# Substitutions in a minibinder against translation initiation factor IF-3

The target is translation initiation factor IF-3 from Alphaproteobacteria.

Target sequence: MNRPFNKNNNFRGKRDLHRINNFISAAEVRVILDDGEQLGVMTKNEAIDIAKGRGLDLVEIAPNNKPPVCKIVDYGKFKYQEQKKKNEAKKKQKVIETKELKIRPGTGEHDYQVKIKNAQKFLKEGNRVKFSLRFKGREMEHSNLGIDMLKRVKNDLEEYIRVEMEPKIEGRQAFLVVAPK

Starting binder sequence: PKLSREKRAELIYFMSNAESEEEQEQAYKEMDEILSENSEKLLKLYQKLKRKYYKDPEKFFEVFLEVLQEQ

Folding the sequences together gives this model.
Amino acid sequence: MNRPFNKNNNFRGKRDLHRINNFISAAEVRVILDDGEQLGVMTKNEAIDIAKGRGLDLVEIAPNNKPPVCKIVDYGKFKYQEQKKKNEAKKKQKVIETKELKIRPGTGEHDYQVKIKNAQKFLKEGNRVKFSLRFKGREMEHSNLGIDMLKRVKNDLEEYIRVEMEPKIEGRQAFLVVAPK
Amino acid sequence: PKLSREKRAELIYFMSNAESEEEQEQAYKEMDEILSENSEKLLKLYQKLKRKYYKDPEKFFEVFLEVLQEQ
Repeated sequence: MNRPFNKNNNFRGKRDLHRINNFISAAEVRVILDDGEQLGVMTKNEAIDIAKGRGLDLVEIAPNNKPPVCKIVDYGKFKYQEQKKKNEAKKKQKVIETKELKIRPGTGEHDYQVKIKNAQKFLKEGNRVKFSLRFKGREMEHSNLGIDMLKRVKNDLEEYIRVEMEPKIEGRQAFLVVAPK
Repeated sequence: PKLSREKRAELIYFMSNAESEEEQEQAYKEMDEILSENSEKLLKLYQKLKRKYYKDPEKFFEVFLEVLQEQ
């Protein structure tokens, strides 16, 4: 239990920092109540006394303002509600992945069909698919064959896709990006 | 005796607000002191949860914050 917390084991993850009470460094602060009523600018100690008289805490919500903006609230309740909102947002997040499938200009028919079947599977799972084709050596001289391959992929998947990026050459590569319909 | 609202706020503050490894180490020390002086029951629970969630400090924070709000 005496091991110091490191960056990965400590409390500072993606949480917002909110200084409270005597930990607030500013000499003067702008004070607002939980209902939005503004009490104006006053010294830190005056603000703390007001919060204490109400059985609450002085919480620095906008540290970069001049003077910093502070709110009079119960700090434990404030942090609990903040954490609860973060947890609800995480539960509602959808992870949409982009699956990459690499194709060569000379890909044989069997290997091509394997790539198509894999793309269909990824699309049915709700993922985007990026087809990438890298030109080697003299293949660059016949880059139209790579574009034709990607156009074939687009046509073969037509029933399953919405095209987000049409087949195009960028440097020594060609790309096609599609999403589920 | 129960943990005062002010001491609970300090625990949550130290648990939430450390910018450097030195501040994190000091925060840990301050939390131990507060718990040792105010609630042997909460100290034992804090130590148990810290061990249980050693590799998941975000989960430790969630669970211990919930415990503190129930006090």

All structures and binding effects described here are computed predictions, and none has been measured.

## Step 1: Ala9→Arg and Phe60→Tyr

If Ala9→Arg and Phe60→Tyr are tested together, the pair should come out far behind the baseline, which is the starting design. Binder Ala9, in helix 1, lies against target Tyr75, while Phe60, in helix 4, has no lasting contact with the target. The variant cannot be placed reliably on the target. A long, charged arginine may not fit where a methyl group sat, but this step cannot separate the two substitutions. Both are dropped.

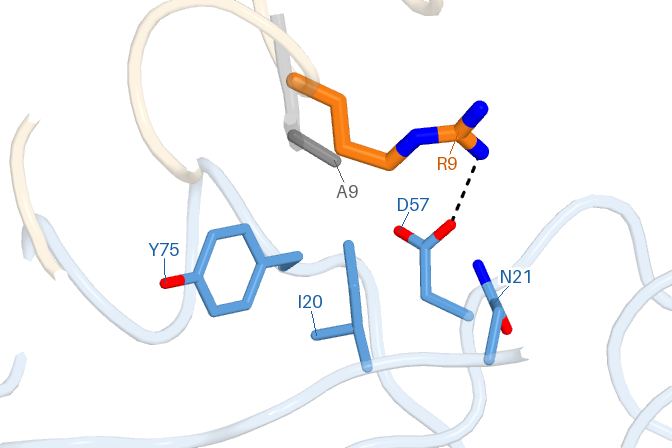
Ala9→Arg near target Ile20, Asn21, Asp57 and Tyr75, with the old side chain in gray, the new one in orange and target residues in blue. These views use one predicted model apiece and draw its polar contacts as dashes; some don't hold up in repeat predictions, and the text doesn't count them.

## Step 2: Tyr54→Asp

The Tyr54→Asp variant has a predicted affinity similar to the baseline's. The binder's loop residue Tyr54 rests against target Arg3, and aspartate, despite its complementary charge, finds no stable partner. The binder repositions, and its Arg5 trades a salt bridge with target Asp57 for one with Asp74, also losing a hydrogen bond to the Leu56 backbone. The tyrosine seems to contribute little, and the baseline stands.

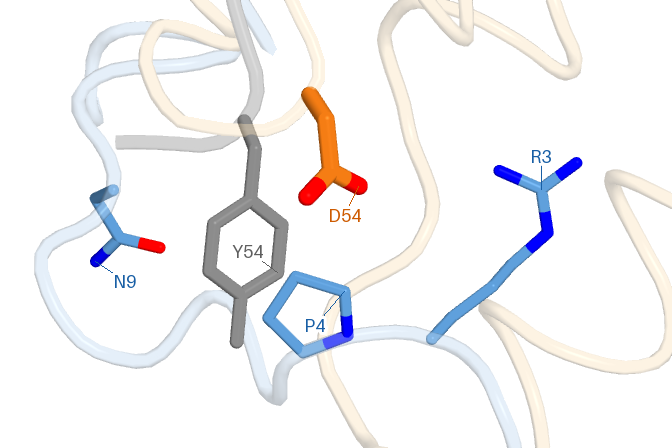
Tyr54→Asp, with target Arg3, Pro4 and Asn9.

## Step 3: Gln24→Leu and Tyr28→Trp

The computed affinity conferred by Gln24→Leu and Tyr28→Trp about equals that of the baseline. Both sit in binder helix 2, facing the target's N-terminal stretch. Leucine settles against target Phe5, which glutamine only grazed, and tryptophan covers Pro4 and Phe5 where tyrosine covered Met1 and Phe5. Binder Phe61 meanwhile loses target Arg15. This looks like an exchange of comparable contacts, and neither substitution is kept.

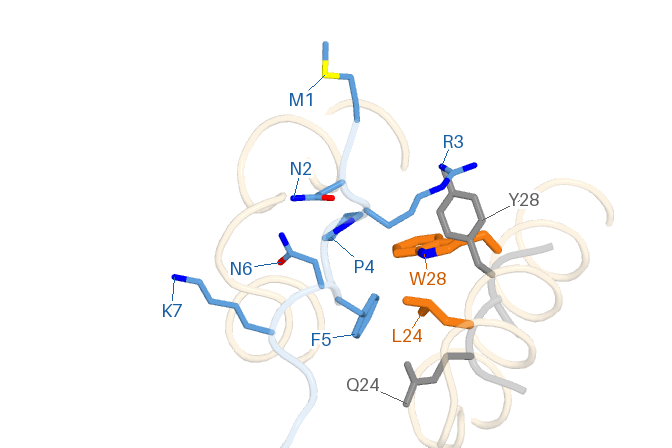
Gln24→Leu and Tyr28→Trp beside the target stretch from Met1 to Lys7.

## Step 4: Arg5→Lys and Glu62→Tyr

In the variant with Arg5→Lys and Glu62→Tyr, predicted recognition of the target is poorer. Binder Arg5, in helix 1, hydrogen-bonds to the backbone of target Gly55 and Leu56 and pairs with Asp57. Lysine, lacking the broad guanidinium group, keeps only the Gly55 bond and pairs with Asp74. In helix 4, Tyr62 gives up glutamate's hydrogen bond to target Asn87 and lies along Tyr80, Gln83, Lys84 and Asn87.

The binder moves, separating its Ala9 from target Tyr75 and its Phe61 from Arg15. Arg5 changed partners similarly in step 2 without penalty, so I would not blame the lysine alone. Both substitutions are discarded.

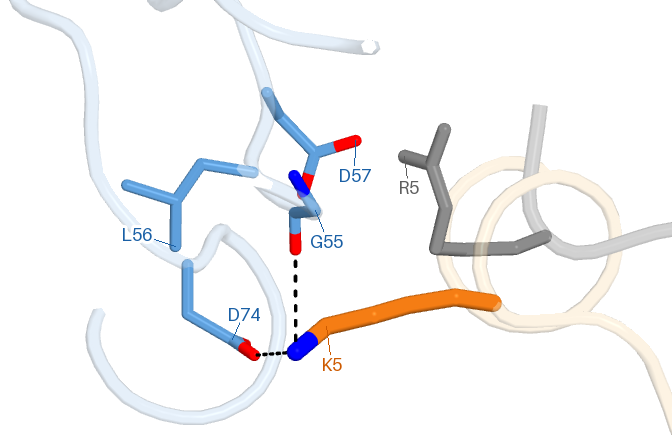
Arg5→Lys, with target Gly55, Leu56, Asp57 and Asp74.

## Step 5: Ala18→Val and Gln24→Met

The computed verdict on Ala18→Val with Gln24→Met is essentially unchanged binding. Binder Ala18, in helix 1, has no regular partner, and Gln24 only brushes target Phe5. In a rearranged complex, both new hydrophobic side chains meet target Phe11. That gain may be offset by the loss of binder Glu58's salt bridge to target Lys90 and Phe61's contact with Arg15. The baseline stays.

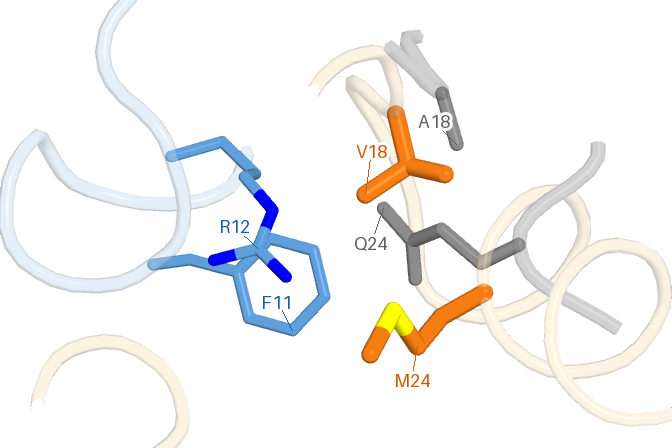
Ala18→Val and Gln24→Met near target Phe11 and Arg12, with the old binder superposed on the new pose.

## Step 6: Tyr54→Arg

Tyr54→Arg likely makes the binder neither tighter nor looser than the baseline. Like aspartate, arginine gives up the contact with target Arg3 and finds no replacement. The binder shifts, and its Phe61 again leaves target Arg15. Since opposite charges fare alike, this loop position probably matters little to the interface. Tyr54 is retained.

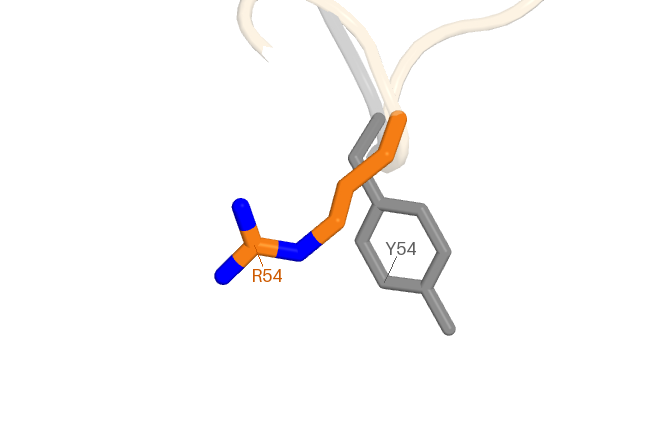
Tyr54→Arg, with the old binder superposed on the new pose and no target residue near enough to draw.

## Step 7: Leu65→Met

If Leu65→Met is tested, it should come out level with the baseline. Binder Leu65, in helix 4, sits against Tyr80 and Gln83 on a target helix, and the more flexible methionine also reaches Lys79. As the binder adjusts, its Glu66 gains a hydrogen bond to target Tyr80, but its Glu62 loses the bond to Asn87, Gln69 leaves Gly76, and Phe61 leaves Arg15. Either hydrophobic side chain appears to serve, and leucine stays.

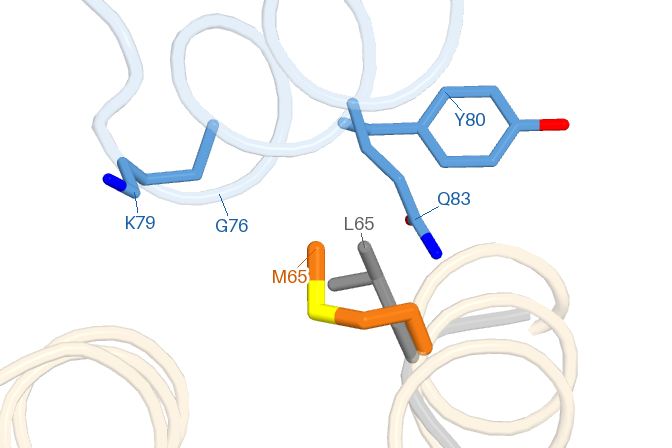
Leu65→Met with target Gly76, Lys79, Tyr80 and Gln83, the old binder superposed on the new pose.

## Step 8: Phe61→Tyr

For the Phe61→Tyr variant, predicted target affinity is higher than the baseline's. Phenylalanine in binder helix 4 touches target Arg15 and Gln83. Tyrosine keeps only Gln83, with no hydrogen bond to the target evident from its hydroxyl, so the local contacts do not explain the gain.

The additions are in helix 2, where binder Gln24 hydrogen-bonds to the backbone of target Asn6, and binder Tyr28 bonds to the Pro4 backbone and leans on Arg3. The benefit may therefore be indirect, through the seating of the target's N-terminal stretch. Tyr61 enters the baseline.

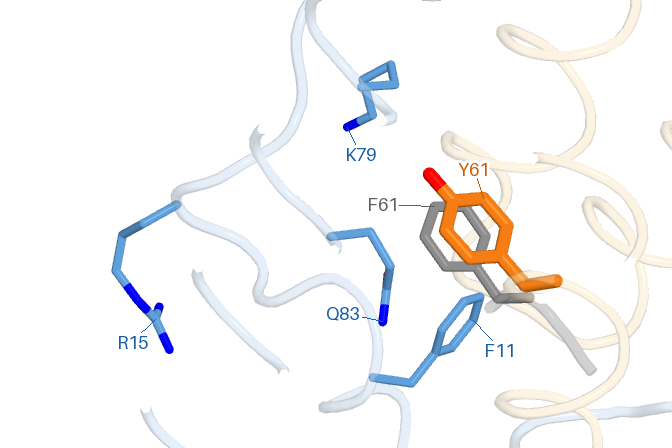
Phe61→Tyr, with target Phe11, Arg15, Lys79 and Gln83.

## Step 9: Pro57→Val and Tyr61→Ile

The modelled affinity conferred by Pro57→Val and Tyr61→Ile trails that of the new baseline. Binder Pro57, in helix 4, nestles against target Pro4, Phe5 and Asn6, contacts that valine loses. Isoleucine hardly reaches target Gln83, although binder Glu62 and Leu65 close in on it as the complex rearranges. The helix 2 contacts gained in step 8 vanish too. Either ring may help seat the target's N-terminal stretch, but their roles cannot be separated here, and both are retained.

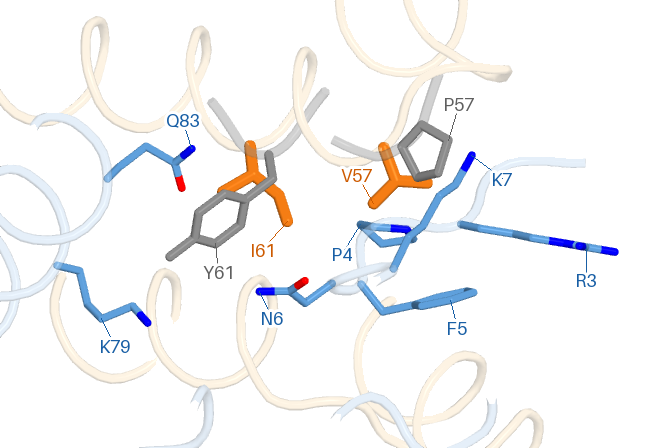
Pro57→Val and Tyr61→Ile, with target Arg3 to Lys7, Lys79 and Gln83.

## Step 10: Leu11→Val and Glu23→Phe

With Leu11→Val and Glu23→Phe, recognition of the target is predicted to be better. Binder position 11, in helix 1, makes no persistent target contact with either side chain. In helix 2, however, an unengaged glutamate becomes a ring that touches target Phe5, Phe11, Gly13 and Lys14. The binder resettles, losing its Asn17 hydrogen bond to target Tyr75 and its Gln24 contacts with Phe5 and Asn6.

Aromatic packing against this loop is the natural explanation, although an internal effect of the valine cannot be excluded. Both substitutions are carried forward.

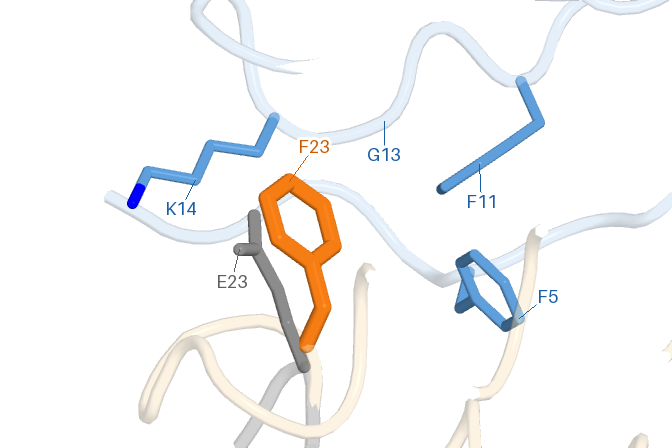
Glu23→Phe among target Phe5, Phe11, Gly13 and Lys14, with the old binder superposed on the new pose.

## Step 11: Glu30→Trp

The predicted verdict on Glu30→Trp is greatly reduced binding. Binder Glu30, also in helix 2, has no consistent partner in this baseline, yet with tryptophan no credible arrangement of the complex emerges. Lost contacts cannot account for that. The indole may crowd the target's N-terminal stretch, or the negative charge may matter beside so basic a segment. Glutamate stays.

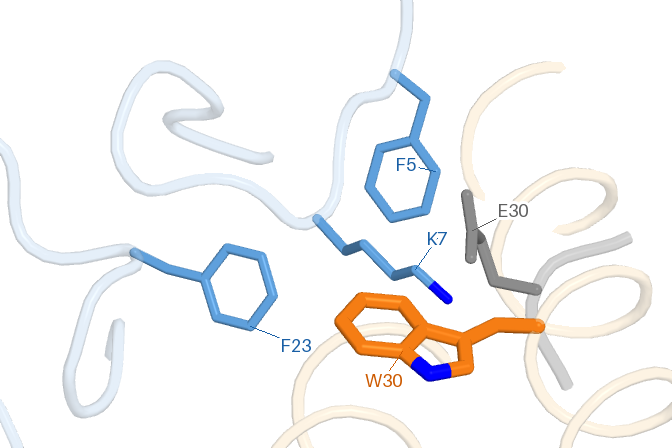
Glu30→Trp near target Phe5, Lys7 and Phe23, with the variant superposed on the earlier design's pose.

## Step 12: Ser16→Asp and Asn17→Ser

Ser16→Asp with Asn17→Ser likely makes a looser binder than the baseline. In binder helix 1, Ser16 only skims target Leu17, Tyr75 and Lys79, whereas aspartate hydrogen-bonds to Tyr75 and forms a salt bridge with Lys79. Binder Asn17, though, lies against target Phe11 and Leu17 and bonds to the Lys14 backbone, and the shorter serine keeps just a slight touch on Leu17.

Binder Glu58 and Tyr61 pick up target Arg15, but binder Tyr13 loses target Tyr75 and binder Phe23 loses target Phe11. My inference is that the new polar contacts do not repay the weakened hold on the loop, though neither substitution is tried alone. Both are dropped.

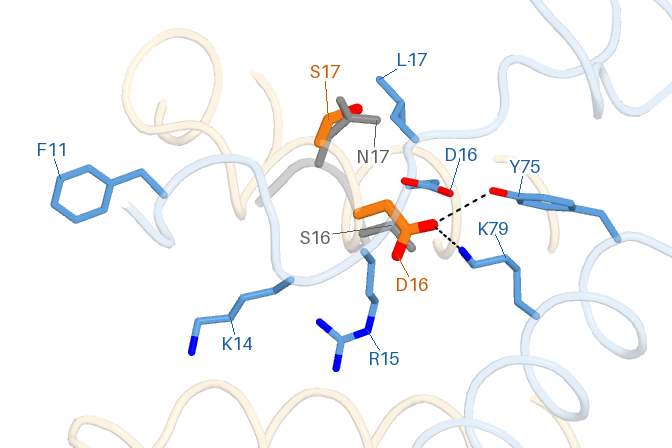
Ser16→Asp and Asn17→Ser, with target Phe11, Lys14 to Leu17, Tyr75 and Lys79.

## Step 13: Ala9→Tyr

If Ala9→Tyr is tested, it should come out far behind the baseline. Binder Ala9 fits against target Tyr75, and with tyrosine in its place the complex has no dependable model. This time the substitution is isolated. Together with the arginine in step 1, it suggests that helix 1 lies too close to the target here to admit a large side chain, charged or aromatic. Alanine remains.

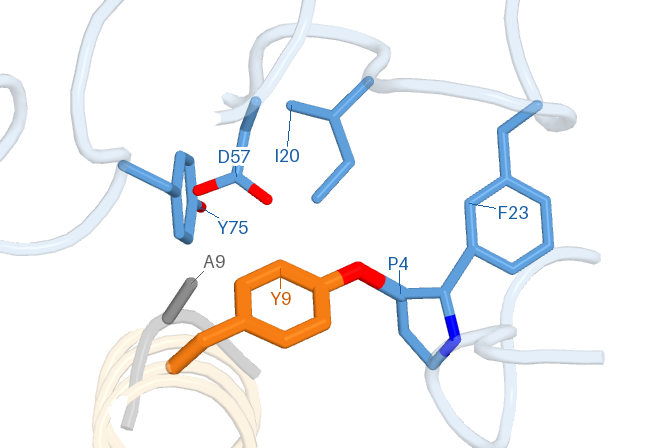
Ala9→Tyr, with target Pro4, Ile20, Phe23, Asp57 and Tyr75.

## Step 14: Gln69→Met

The Gln69→Met variant shows higher computed affinity than the baseline. Near the end of binder helix 4, glutamine lies against target Gly76 and Tyr80 without hydrogen-bonding to them. Methionine keeps both contacts and adds Lys77, while binder Arg5 gains contact with target Asp74. A nonpolar chain plausibly suits this surface of glycine, aromatic ring and lysine methylenes better than an amide does. Met69 joins the baseline.

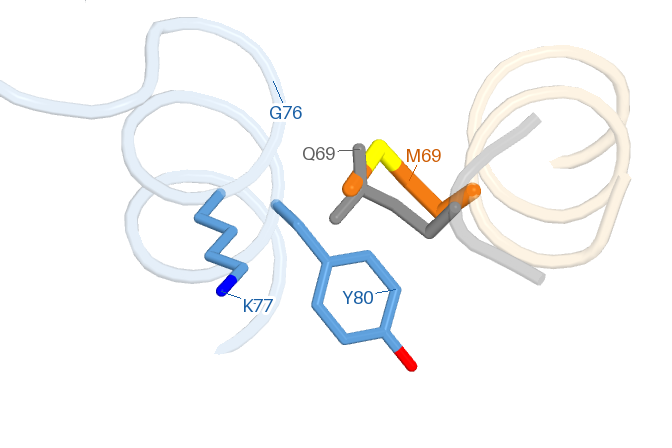
Gln69→Met, with target Gly76, Lys77 and Tyr80.

## Step 15: Glu10→Thr

The predicted affinity conferred by Glu10→Thr roughly equals that of the baseline. Binder Glu10, in helix 1, makes only glancing contact with target Phe23, and threonine sits more fully against the ring. That small addition apparently counts for little, and the substitution is not adopted.

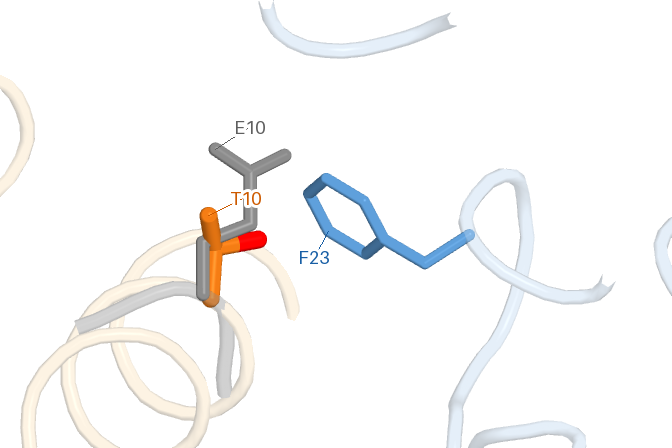
Glu10→Thr beside target Phe23.

## The resulting design

The best design overall carries Leu11→Val, Glu23→Phe, Phe61→Tyr and Gln69→Met. It is predicted to bind far better than the starting design, and its interface is modelled with confidence.

Final binder sequence: PKLSREKRAEVIYFMSNAESEEFQEQAYKEMDEILSENSEKLLKLYQKLKRKYYKDPEKFYEVFLEVLMEQ

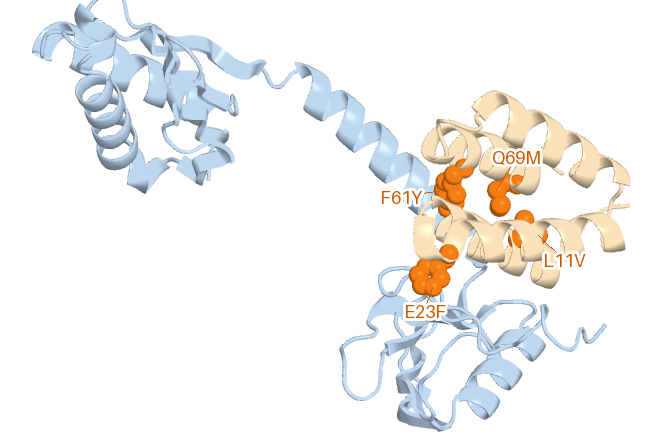
The final complex, with the target in pale blue, the binder in pale orange and side chains that differ from the start as orange spheres.

## What this target wants from a binder

Along helix 1, the predictions favor a small alanine at binder position 9 against target Tyr75, with hydrophobic Ile12 and aromatic Tyr13 meeting the same ring. Binder Arg5 and Arg8 supply positive charge for target Asp57 and Asp74, and Arg5 also holds the Gly55 and Leu56 backbone.

The target's loops are best met with aromatic surface and backbone hydrogen bonds. Binder Tyr13, Phe14, Asn17 and Phe23 gather around target Phe11, with Tyr13 and Asn17 bonding to the nearby backbone, while Tyr13 and Phe14 also cover target Phe23. In the final model, binder Glu30, Glu33 and Glu37 offer negative charge to target Arg3.

Along the target helix from Gly76 to Lys90, the predictions favor tyrosine at binder position 61, leucine or methionine at 65 and methionine at 69. Binder Glu62 and Glu58 provide polar partners for target Asn87 and Lys90.

Above all, the predictions argue against bulk at binder position 9 and tryptophan at 30. They also disfavor the paired changes at 5 and 62, 57 and 61, and 16 and 17, although individual blame is unresolved. The substitutions tried at 10, 18, 24, 28 and 54 make little predicted difference, so an added contact does not by itself make a better design.